# Fitting a minibinder to the XerD recombinase

An arginine-rich surface poses an awkward chemical problem. It offers plenty of partners for acidic side chains, but a salt bridge must repay the cost of taking its charges away from water. Here a 91-residue minibinder faces such a surface on the integrase/recombinase XerD. All the structures and binding verdicts below come from computation, not experiment.

The target sequence: MEASDLQIAAEQFLTGLNRSPVTVRAYRADLTHLQRWLQDSGREMDGVALEAYFAAHSWAASTQNRKQTAIERFCRWSRQHGGPEFDPTRHLERPKIPPPHPRGLRRDDIERVFAFIPARQTRDTLLFRLVFETGLRISEALNIHLDDLDLSRWDEHLTVLGKGAQRRTVLLDDPRLVNGLRKYLRSLDYTHGPLFQAQKNGRGGPLRYQSVQERWQSYAASAGVLCTLHQLRHSHATELVNGGVSLWISRKRLVHRHIQTTLRYAEISDASADAELRIWRREQR

The starting binder: GAREALADDPDVLISLLRSNEPLTKEEVDAAIVYMTKSYKEAFGGPTFKFKVLIDMLEDLADDLDSPEPLTEEQRRTYAGYLNVIFKEATA

Predicted structure:
């Protein structure tokens, strides 16, 4: 396919592409760069030219994967719309196994940060433990009011106001967290308003996100751990990224976290929550 | 099939983050709308893994709304999460 024919066909492909705008923009840039390179090198698009194209550039593996996918999808579309029957991408090698995920936190690292929170800072410990165990956004956790918390035995839960003003129920199934919350509530000098306030007497108002972020960063720095609040919130995904290992290596811990994550999102589908609970029960045998 | 309807190209966001190429909040918000609509049409509603993916994209969009650019650590962290979650959501 000549470079001028590629330009025309690529715009037809992109105009009809049912993908997000960012994907269309990226594919347009990818196909435009290829077209210019073919034109400047006096090459037609074939397997040899594509091999030379990728050999001539030093892209990261994820960038090369994206460009190769864009070209493959375009070539498939072209064959379906009267273009050449051959696939010039047929023998292109994909980049080998992607680079290792960035070093993130392991559970032991997160627990080490908790060990560096001063014992007198029970509010901070409970706030960050709640985020860790439930996966709540910090903004959601900071907006919890005392009236949103129900610690009735066998039904311990909280109600959160999520994005779009949707309420959902978050189960509190960690006995240590529940017992800590009960003790914390008894220590408070107020009975209404935000659960986590700047002052014990309820006159400090809700904690600000930036202050909480700075306190977490201070505790993490004291522990010698690089840990963001996003990593704390997404501890399940962080553990998968770092371990690259089946969720079943520590079956008790992983199954418990898996069920908690399922219950966090359970108001979306009862069938999905049931499926995850059935998987957990089978694994306990 | 239905799996293709779910999958925008995961390598697009991942590559833009890892290579520090331009990415805007508006583009991430639009990707969330696209994926949510396509998923609802294919499956009738979000699953657990899809909801986790959307939550992470919402966090990314919020961080892009800052006047400060994403740090290299933020970019690597988001790219790593998306890589794992997209594979889990589309496998």
């Amino acid at each position: 396919m000549e470079a001028s024919d590629l330009q025309i066909a690529a715009e037809q492909f992109l105009t009809g592409l049912n993908r997000s705008p960012v994907t269309v923009r990226a594919y347009r840039a990818d196909l435009t760069h290829l077209q210019r390179w073919l034109q400047d090198s006096g090459r037609e698009m074939d397997g040899v030219a594509l091999e030379a194209y990728f050999a001539a550039h030093s892209w990261a593996a994820s960038t090369q994967n994206r460009k190769q996918t864009a070209i493959e999808r375009f070539c498939r579309w072209s064959r379906q719309h009267g273009g050449p029957e051959f696939d010039p991408t047929r023998h292109l090698e994909r980049p080998k196994i992607p680079p290792p995920h960035p070093r993130g936190l392991r559970r032991d690292d997160i627990e080490r940060v908790f060990a560096f929170i001063p014992a007198r800072q029970t509010r901070d410990t409970l706030l960050f433990r709640l985020v860790f165990e439930t996966g709540l956004r910090i903004s959601e956790a900071l907006n919890i009011h005392l009236d949103d918390l129900d610690l009735s035995r066998w039904d311990e839960h909280l109600t959160v106001l999520g994005k779009g003003a949707q309420r959902r129920t978050v189960l509190l199934d960690d006995p240590r967290l529940v017992n800590g919350l009960r003790k914390y509530l008894r220590s408070l000098d107020y009975t209404h308003g935000p659960l986590f306030q700047a002052q014990k007497n309820g006159r400090g108002g809700p904690l600000r996100y930036q202050s909480v972020q700075e306190r977490w960063q201070s505790y993490a720095a004291s522990a010698g751990v690089l840990c963001t609040l996003h990593q704390l919130r997404h501890s399940h995904a962080t553990e998968l990224v770092n371990g690259g290992v089946s969720l079943w290596i520590s079956r008790k811990r992983l199954v418990h976290r898996h069920i908690q994550t399922t219950l966090r999102y359970a108001e979306i589908s009862d069938a999905s929550a049931d499926a995850e609970l059935r998987i957990w029960r089978r694994e306990q045998r | 099939g239905a799996r293709e309807a779910l999958a925008d190209d995961p390598d697009v966001l991942i590559s833009l983050l890892r290579s520090n190429e331009p990415l805007t909040k508006e583009e991430v918000d639009a990707a969330i709308v696209y994926m949510t609509k396509s998923y609802k049409e294919a499956f009738g509603g979000p699953t657990f893994k899809f909801k986790v993916l959307i939550d992470m994209l919402e966090d990314l969009a919020d961080d892009l709304d800052s006047p400060e650019p994403l740090t290299e650590e933020q970019r690597r962290t988001y790219a790593g999460y998306l890589n794992v979650i997209f594979k889990e959501a589309t496998a």

Each variant is built on the incumbent, the best design so far, and compared with it. Mutated residues always belong to the binder, and their contact partners to the target.

## The second helix and the first

Is histidine in place of Tyr34, a second-helix residue that lies against Asn18, Arg19 and Ser20 and hydrogen-bonds to Asn18's backbone, expected to give a better binder? Yes, and it becomes the incumbent. His34 keeps those neighbors and hydrogen-bonds to Asn18 and the backbone of Arg19, so a smaller polar ring may suit this loop. The binder's Glu4 also gains salt bridges, while its Asp8 and Asp9 lose hydrogen bonds.

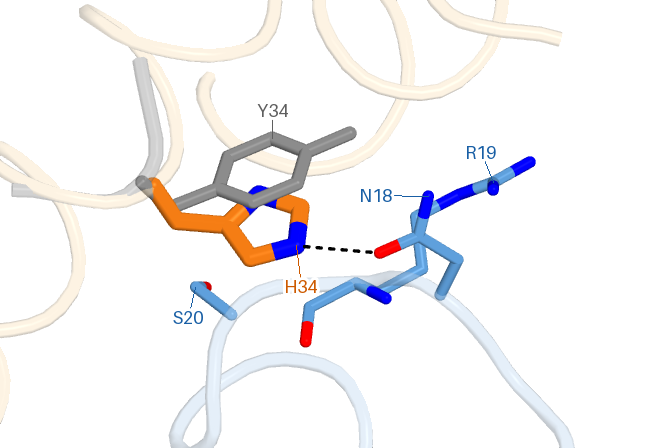
Histidine (orange) in place of Tyr34 (gray) beside target Asn18, Arg19 and Ser20 (blue), with the old binder overlaid on the new pose. Only one of the repeated predictions is pictured each time, with dashes for its possible hydrogen bonds; the description keeps to bonds found in a majority of the models.

Does glutamate in place of Asp11, which has no lasting contact from the first helix, improve predicted affinity? No, it is about equal. The longer acid hydrogen-bonds to Asn65 and Thr69, perhaps merely replacing bonds to water.

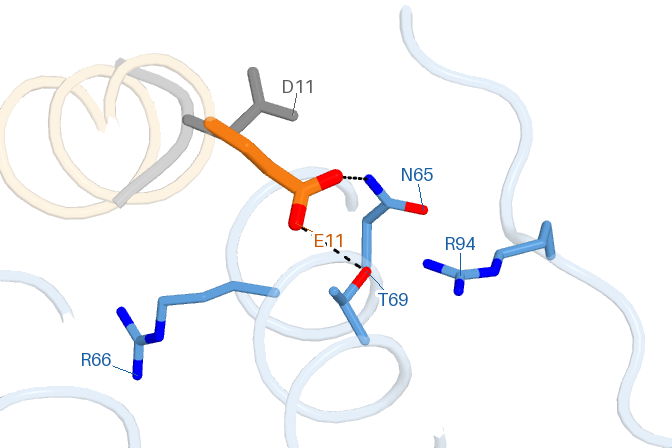
Glutamate in place of Asp11, with target Asn65, Arg66, Thr69 and Arg94.

## The connecting loop and the fourth helix

Is isoleucine in place of Glu21, the loop residue salt-bridged to Arg66, predicted to be better, worse or the same? Far worse. Ile21 only grazes Arg25, and a hydrocarbon cannot replace the charge that paired with Arg66.

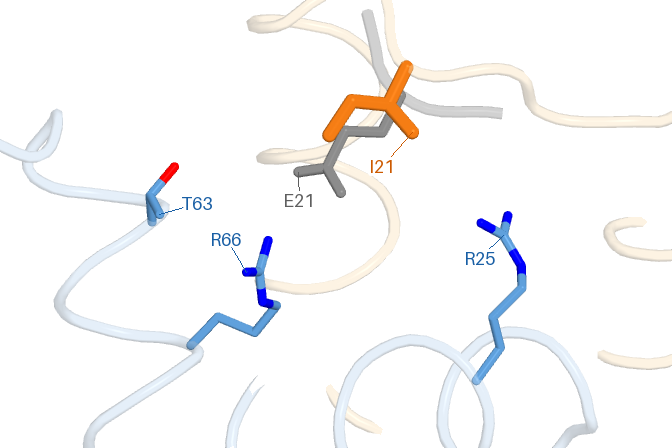
Isoleucine in place of Glu21, with target Arg25, Thr63 and Arg66.

Would serine in place of Thr77, which brushes Pro102 from the fourth helix, enhance, reduce or preserve modelled affinity? It roughly preserves it. Ser77 just skims His230 and Gln231, suggesting the lost methyl group does little.

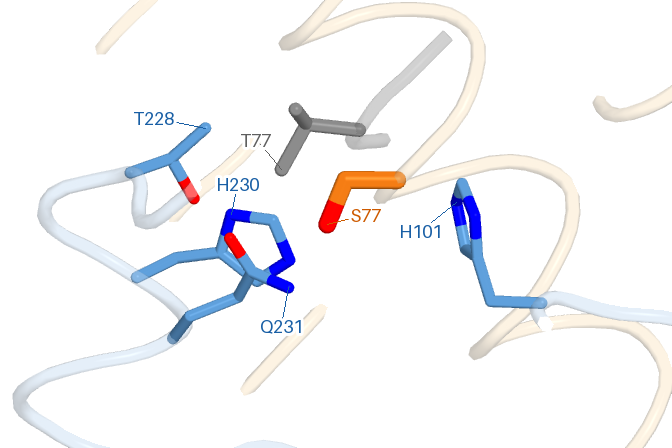
Serine in place of Thr77, with target His101, Thr228, His230 and Gln231.

Would aspartate in place of Glu21, Arg66's partner, give a better binder in the model? No, a worse one. Asp21 keeps the charge but holds no stable contact. Being one carbon shorter, it probably cannot reach the arginine.

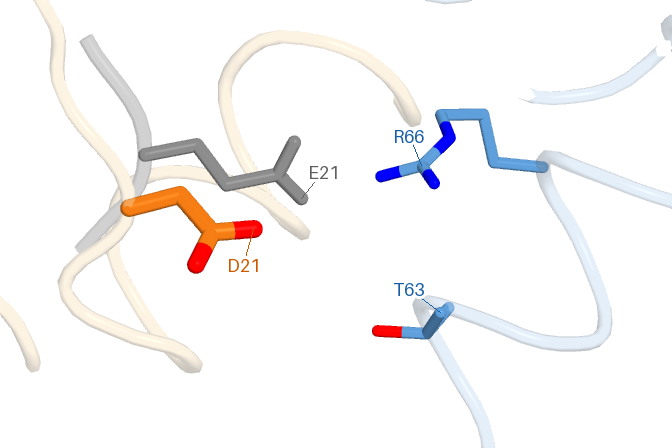
Aspartate in place of Glu21, with target Thr63 and Arg66.

## Across the helical faces

Does predicted affinity rise with lysine in place of Arg18, methionine in place of Glu27, glutamate in place of Asp59 and leucine in place of Arg76? Arg18 rests on Pro100 and Arg76 on His101; Glu27 pairs with Arg25, and Asp59 with Arg137 and Arg233.

No, it is far poorer, and the binder repositions. Lys18 makes only glancing contact and Leu76 meets Arg103. Met27 touches Arg25 without a salt bridge, while Glu59 keeps its bridge to Arg233 but not Arg137. The broken pairs are plausible causes, though no mutation is isolated.

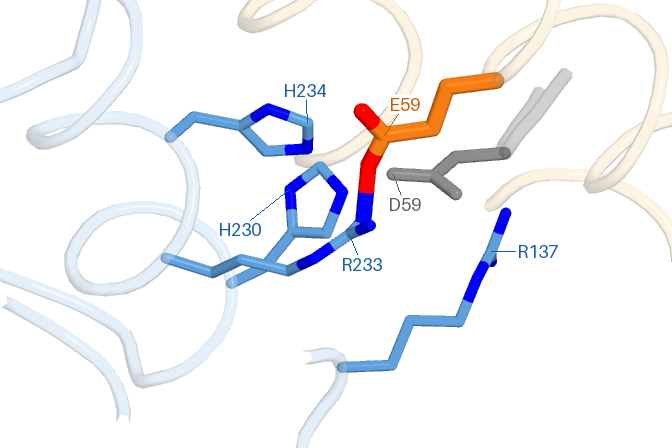
Glutamate in place of Asp59, with target Arg137, His230, Arg233 and His234.

With only threonine in place of Arg18, the first-helix neighbor of Pro100, is computed binding better, worse or the same? About the same. Thr18 scarcely reaches Ser62, so the proline contact appears dispensable.

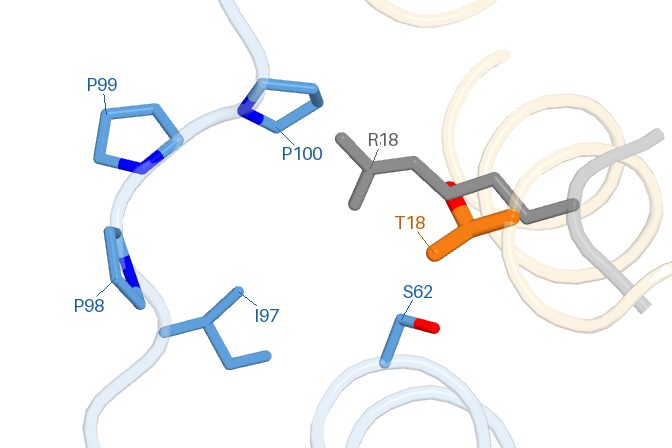
Threonine in place of Arg18, with target Ser62 and Ile97 through Pro100.

How does the model classify asparagine in place of Ala5, tyrosine in place of Phe48, phenylalanine in place of Tyr81 and isoleucine in place of Val84? Ala5 touches Arg19; Phe48 meets Leu254, Arg257 and His258; Tyr81 contacts Pro102 and His230 and hydrogen-bonds to Thr238; Val84 touches Val241.

The set is affinity-neutral. Asn5 hydrogen-bonds to Arg19, Tyr48 moves to Arg251 and Val255, and Phe81 and Ile84 share Val241. Gains may offset losses such as the Thr238 bond.

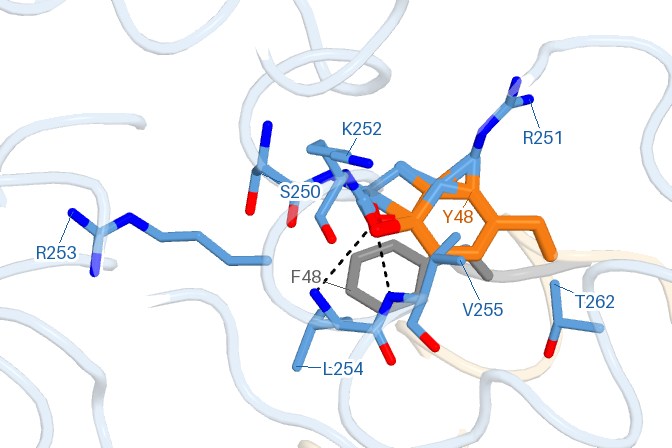
Tyrosine in place of Phe48, with target Ser250 through Val255 and Thr262.

Should we expect a better binder from arginine in place of Leu16, glutamine in place of Glu21, leucine in place of Ala31 and histidine in place of Arg76? Leu16 and Ala31 make faint contacts, including Val22 and Ser20 respectively; Glu21 pairs with Arg66, and Arg76 leans on His101.

No, a worse one, docked somewhat differently. The new side chains all touch the target only lightly. Glutamine has glutamate's length without its charge, making the lost Arg66 bridge a likely contributor, though the other mutations may matter too.

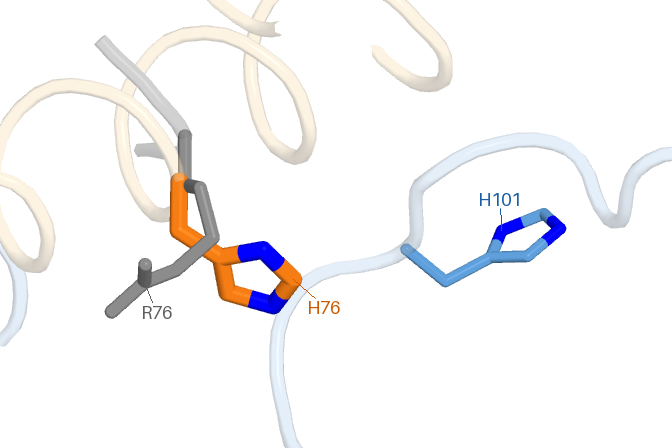
Histidine in place of Arg76, with target His101.

Does modelled affinity improve with tyrosine in place of Glu21, lysine in place of Phe48, glutamate in place of Asp59 and leucine in place of Asp62? Glu21 holds Arg66, Phe48 lies by Leu254, Asp59 bridges Arg137 and Arg233, and Asp62 grazes Lys163.

No, it is far poorer, and the binder's placement changes. Tyr21 hydrogen-bonds to Arg25, Lys48 finds no regular partner, and Leu62 meets His256. Glu59 again bridges Arg233 but not Arg137. Losing the Arg66 and Arg137 pairs probably hurts, but the blame cannot be apportioned.

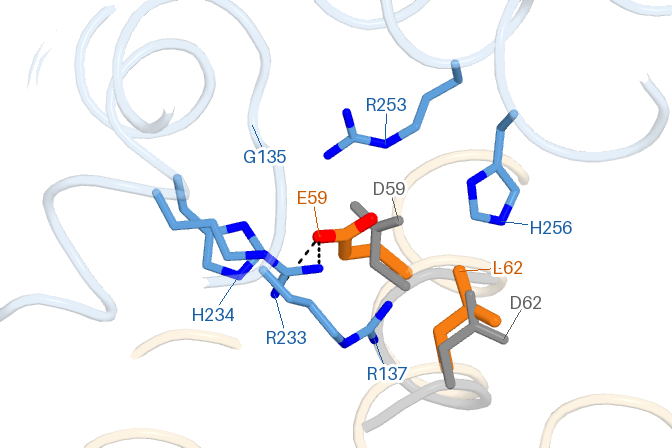
Glutamate in place of Asp59 and leucine in place of Asp62 near target Arg137, Arg233, His234 and His256, with the old binder overlaid on the new pose.

## The binder's N-terminus and third helix

Is alanine in place of Glu4, which forms salt bridges with the target's Arg19, Arg73 and Arg76, computed to be better, worse or the same? About the same, although Ala4 merely brushes Arg19. Bridges near a flexible chain end may be worth little. This also suggests that their loss in the Glu21 variants is incidental.

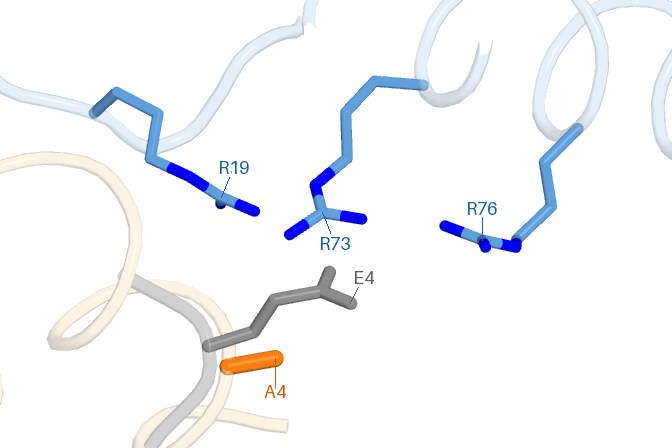
Alanine in place of Glu4, with target Arg19, Arg73 and Arg76.

Taken alone, does tyrosine in place of Phe48, beside Leu254, Arg257 and His258, enhance, reduce or preserve predicted affinity? It roughly preserves it. Tyr48 settles against Lys252 and Val255, so this patch seems to accept either ring.

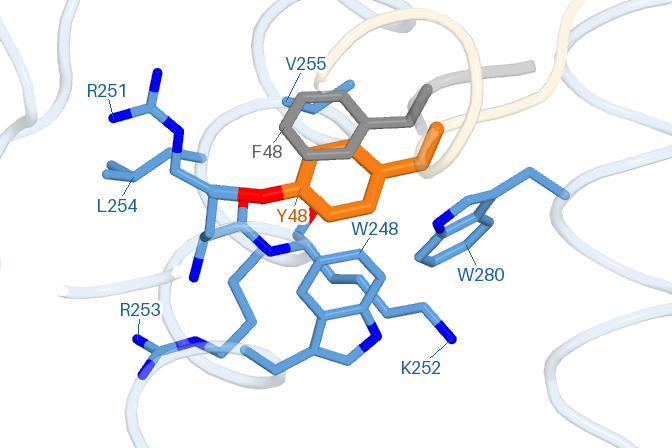
Tyrosine in place of Phe48, with target Trp248, Arg251 through Val255 and Trp280.

Is glutamate in place of Met56, which rests against His234, expected to make a better binder? No, an equivalent one. Glu56 hydrogen-bonds to His230 and His234, which may only compensate for stripping water from the acid.

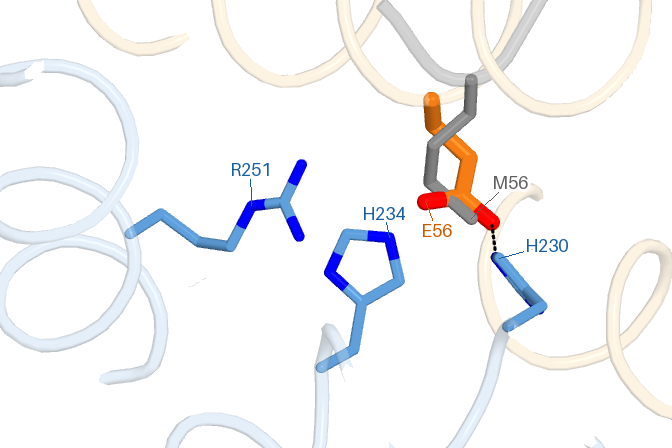
Glutamate in place of Met56, with target His230, His234 and Arg251.

## The target's proline-rich loop and Arg66

Does asparagine in place of Arg18, next to Pro100, raise computed affinity? No, it is about equal. Like threonine, Asn18 just skims Ser62, further evidence that this position needs neither length nor charge.

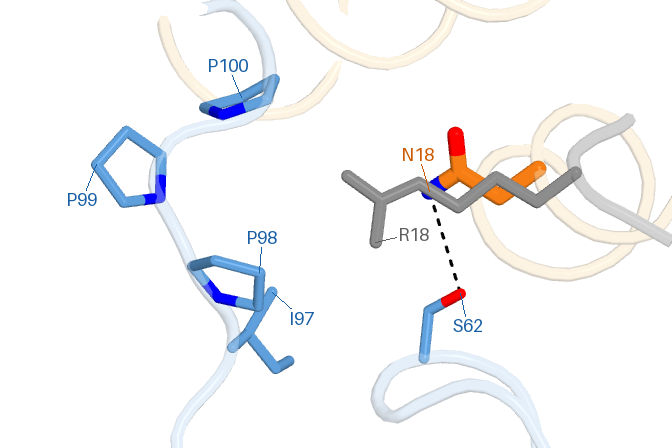
Asparagine in place of Arg18, with target Ser62 and Ile97 through Pro100.

Is glutamine in place of the binder's Arg76, which leans on His101, predicted to be better, worse or the same? Much the same. Gln76 makes no persistent contact, so the histidine probably contributes little here.

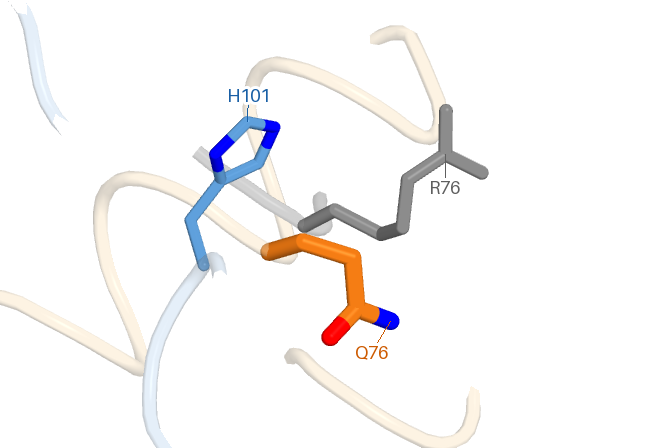
Glutamine in place of Arg76, with target His101.

Would serine in place of Glu21, the acid paired with Arg66, enhance, reduce or preserve modelled affinity? It reduces it, and the binder shifts. Ser21 has no consistent partner, presumably lacking both the reach and the charge.

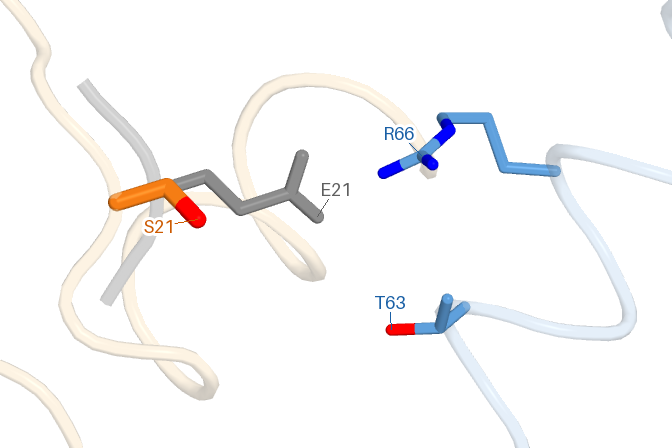
Serine in place of Glu21, with target Thr63 and Arg66.

## The first and third helices together

Does the model give us a better binder with glutamate in place of Asp11, phenylalanine in place of Lys51, arginine in place of Met56 and alanine in place of Asp62? Asp11 has no lasting contact, Lys51 touches Thr261, Met56 touches His234, and Asp62 grazes Lys163.

Yes, and all four mutations carry forward. Glu11 hydrogen-bonds to Asn65 and Thr69, Phe51 lies against His258, Arg56 spans His234 and Ala237, and Ala62 stays clear. Added packing may outweigh the repulsion between Arg56 and the target's nearby Arg233. Glu11 was neutral alone and the others are untested singly, so the credit belongs to the set.

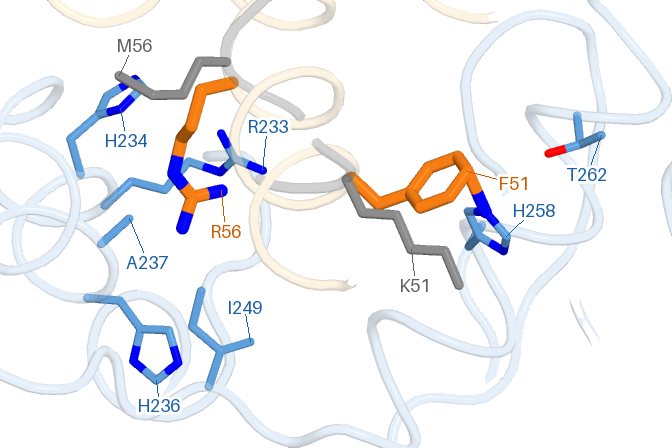
Phenylalanine in place of Lys51 and arginine in place of Met56 near target Arg233, His234, Ala237 and His258, with the old binder overlaid on the new pose.

## What the predictions favor

That variant, combining His34 with Glu11, Phe51, Arg56 and Ala62, is the best overall. It is predicted to bind far better than the start, through a confidently modelled interface.

The final binder: GAREALADDPEVLISLLRSNEPLTKEEVDAAIVHMTKSYKEAFGGPTFKFFVLIDRLEDLAADLDSPEPLTEEQRRTYAGYLNVIFKEATA

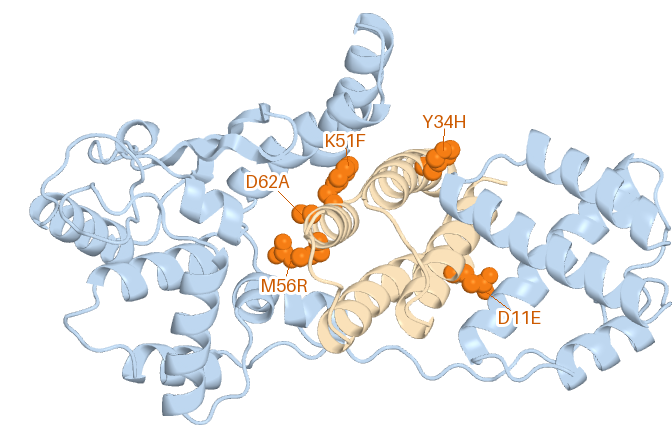
The final complex, with the target pale blue, the binder pale orange and side chains that differ from the start as orange spheres.

Above all, the predictions favor a long acid at binder position 21, reaching the target's Arg66. Every variant that replaces this glutamate fares worse, even with aspartate. They also support keeping Glu27 against Arg25 and Asp59 against Arg137 and Arg233, although that evidence comes only from combined mutations.

Beside the target's Asn18 to Ser20 loop, histidine is preferred to tyrosine at binder position 34. The best model also has aromatic rings at 48 and 51, against the target's Leu254 and His258, and arginine at 56 along His234. Binder positions 4, 18, 76 and 77 tolerate the smaller residues tried singly.

Avoid shortening or neutralizing Glu21, be wary of lengthening Asp59, and do not assume that another polar contact means higher predicted affinity. This surface seems to reward a few well-placed acids, supported by close packing.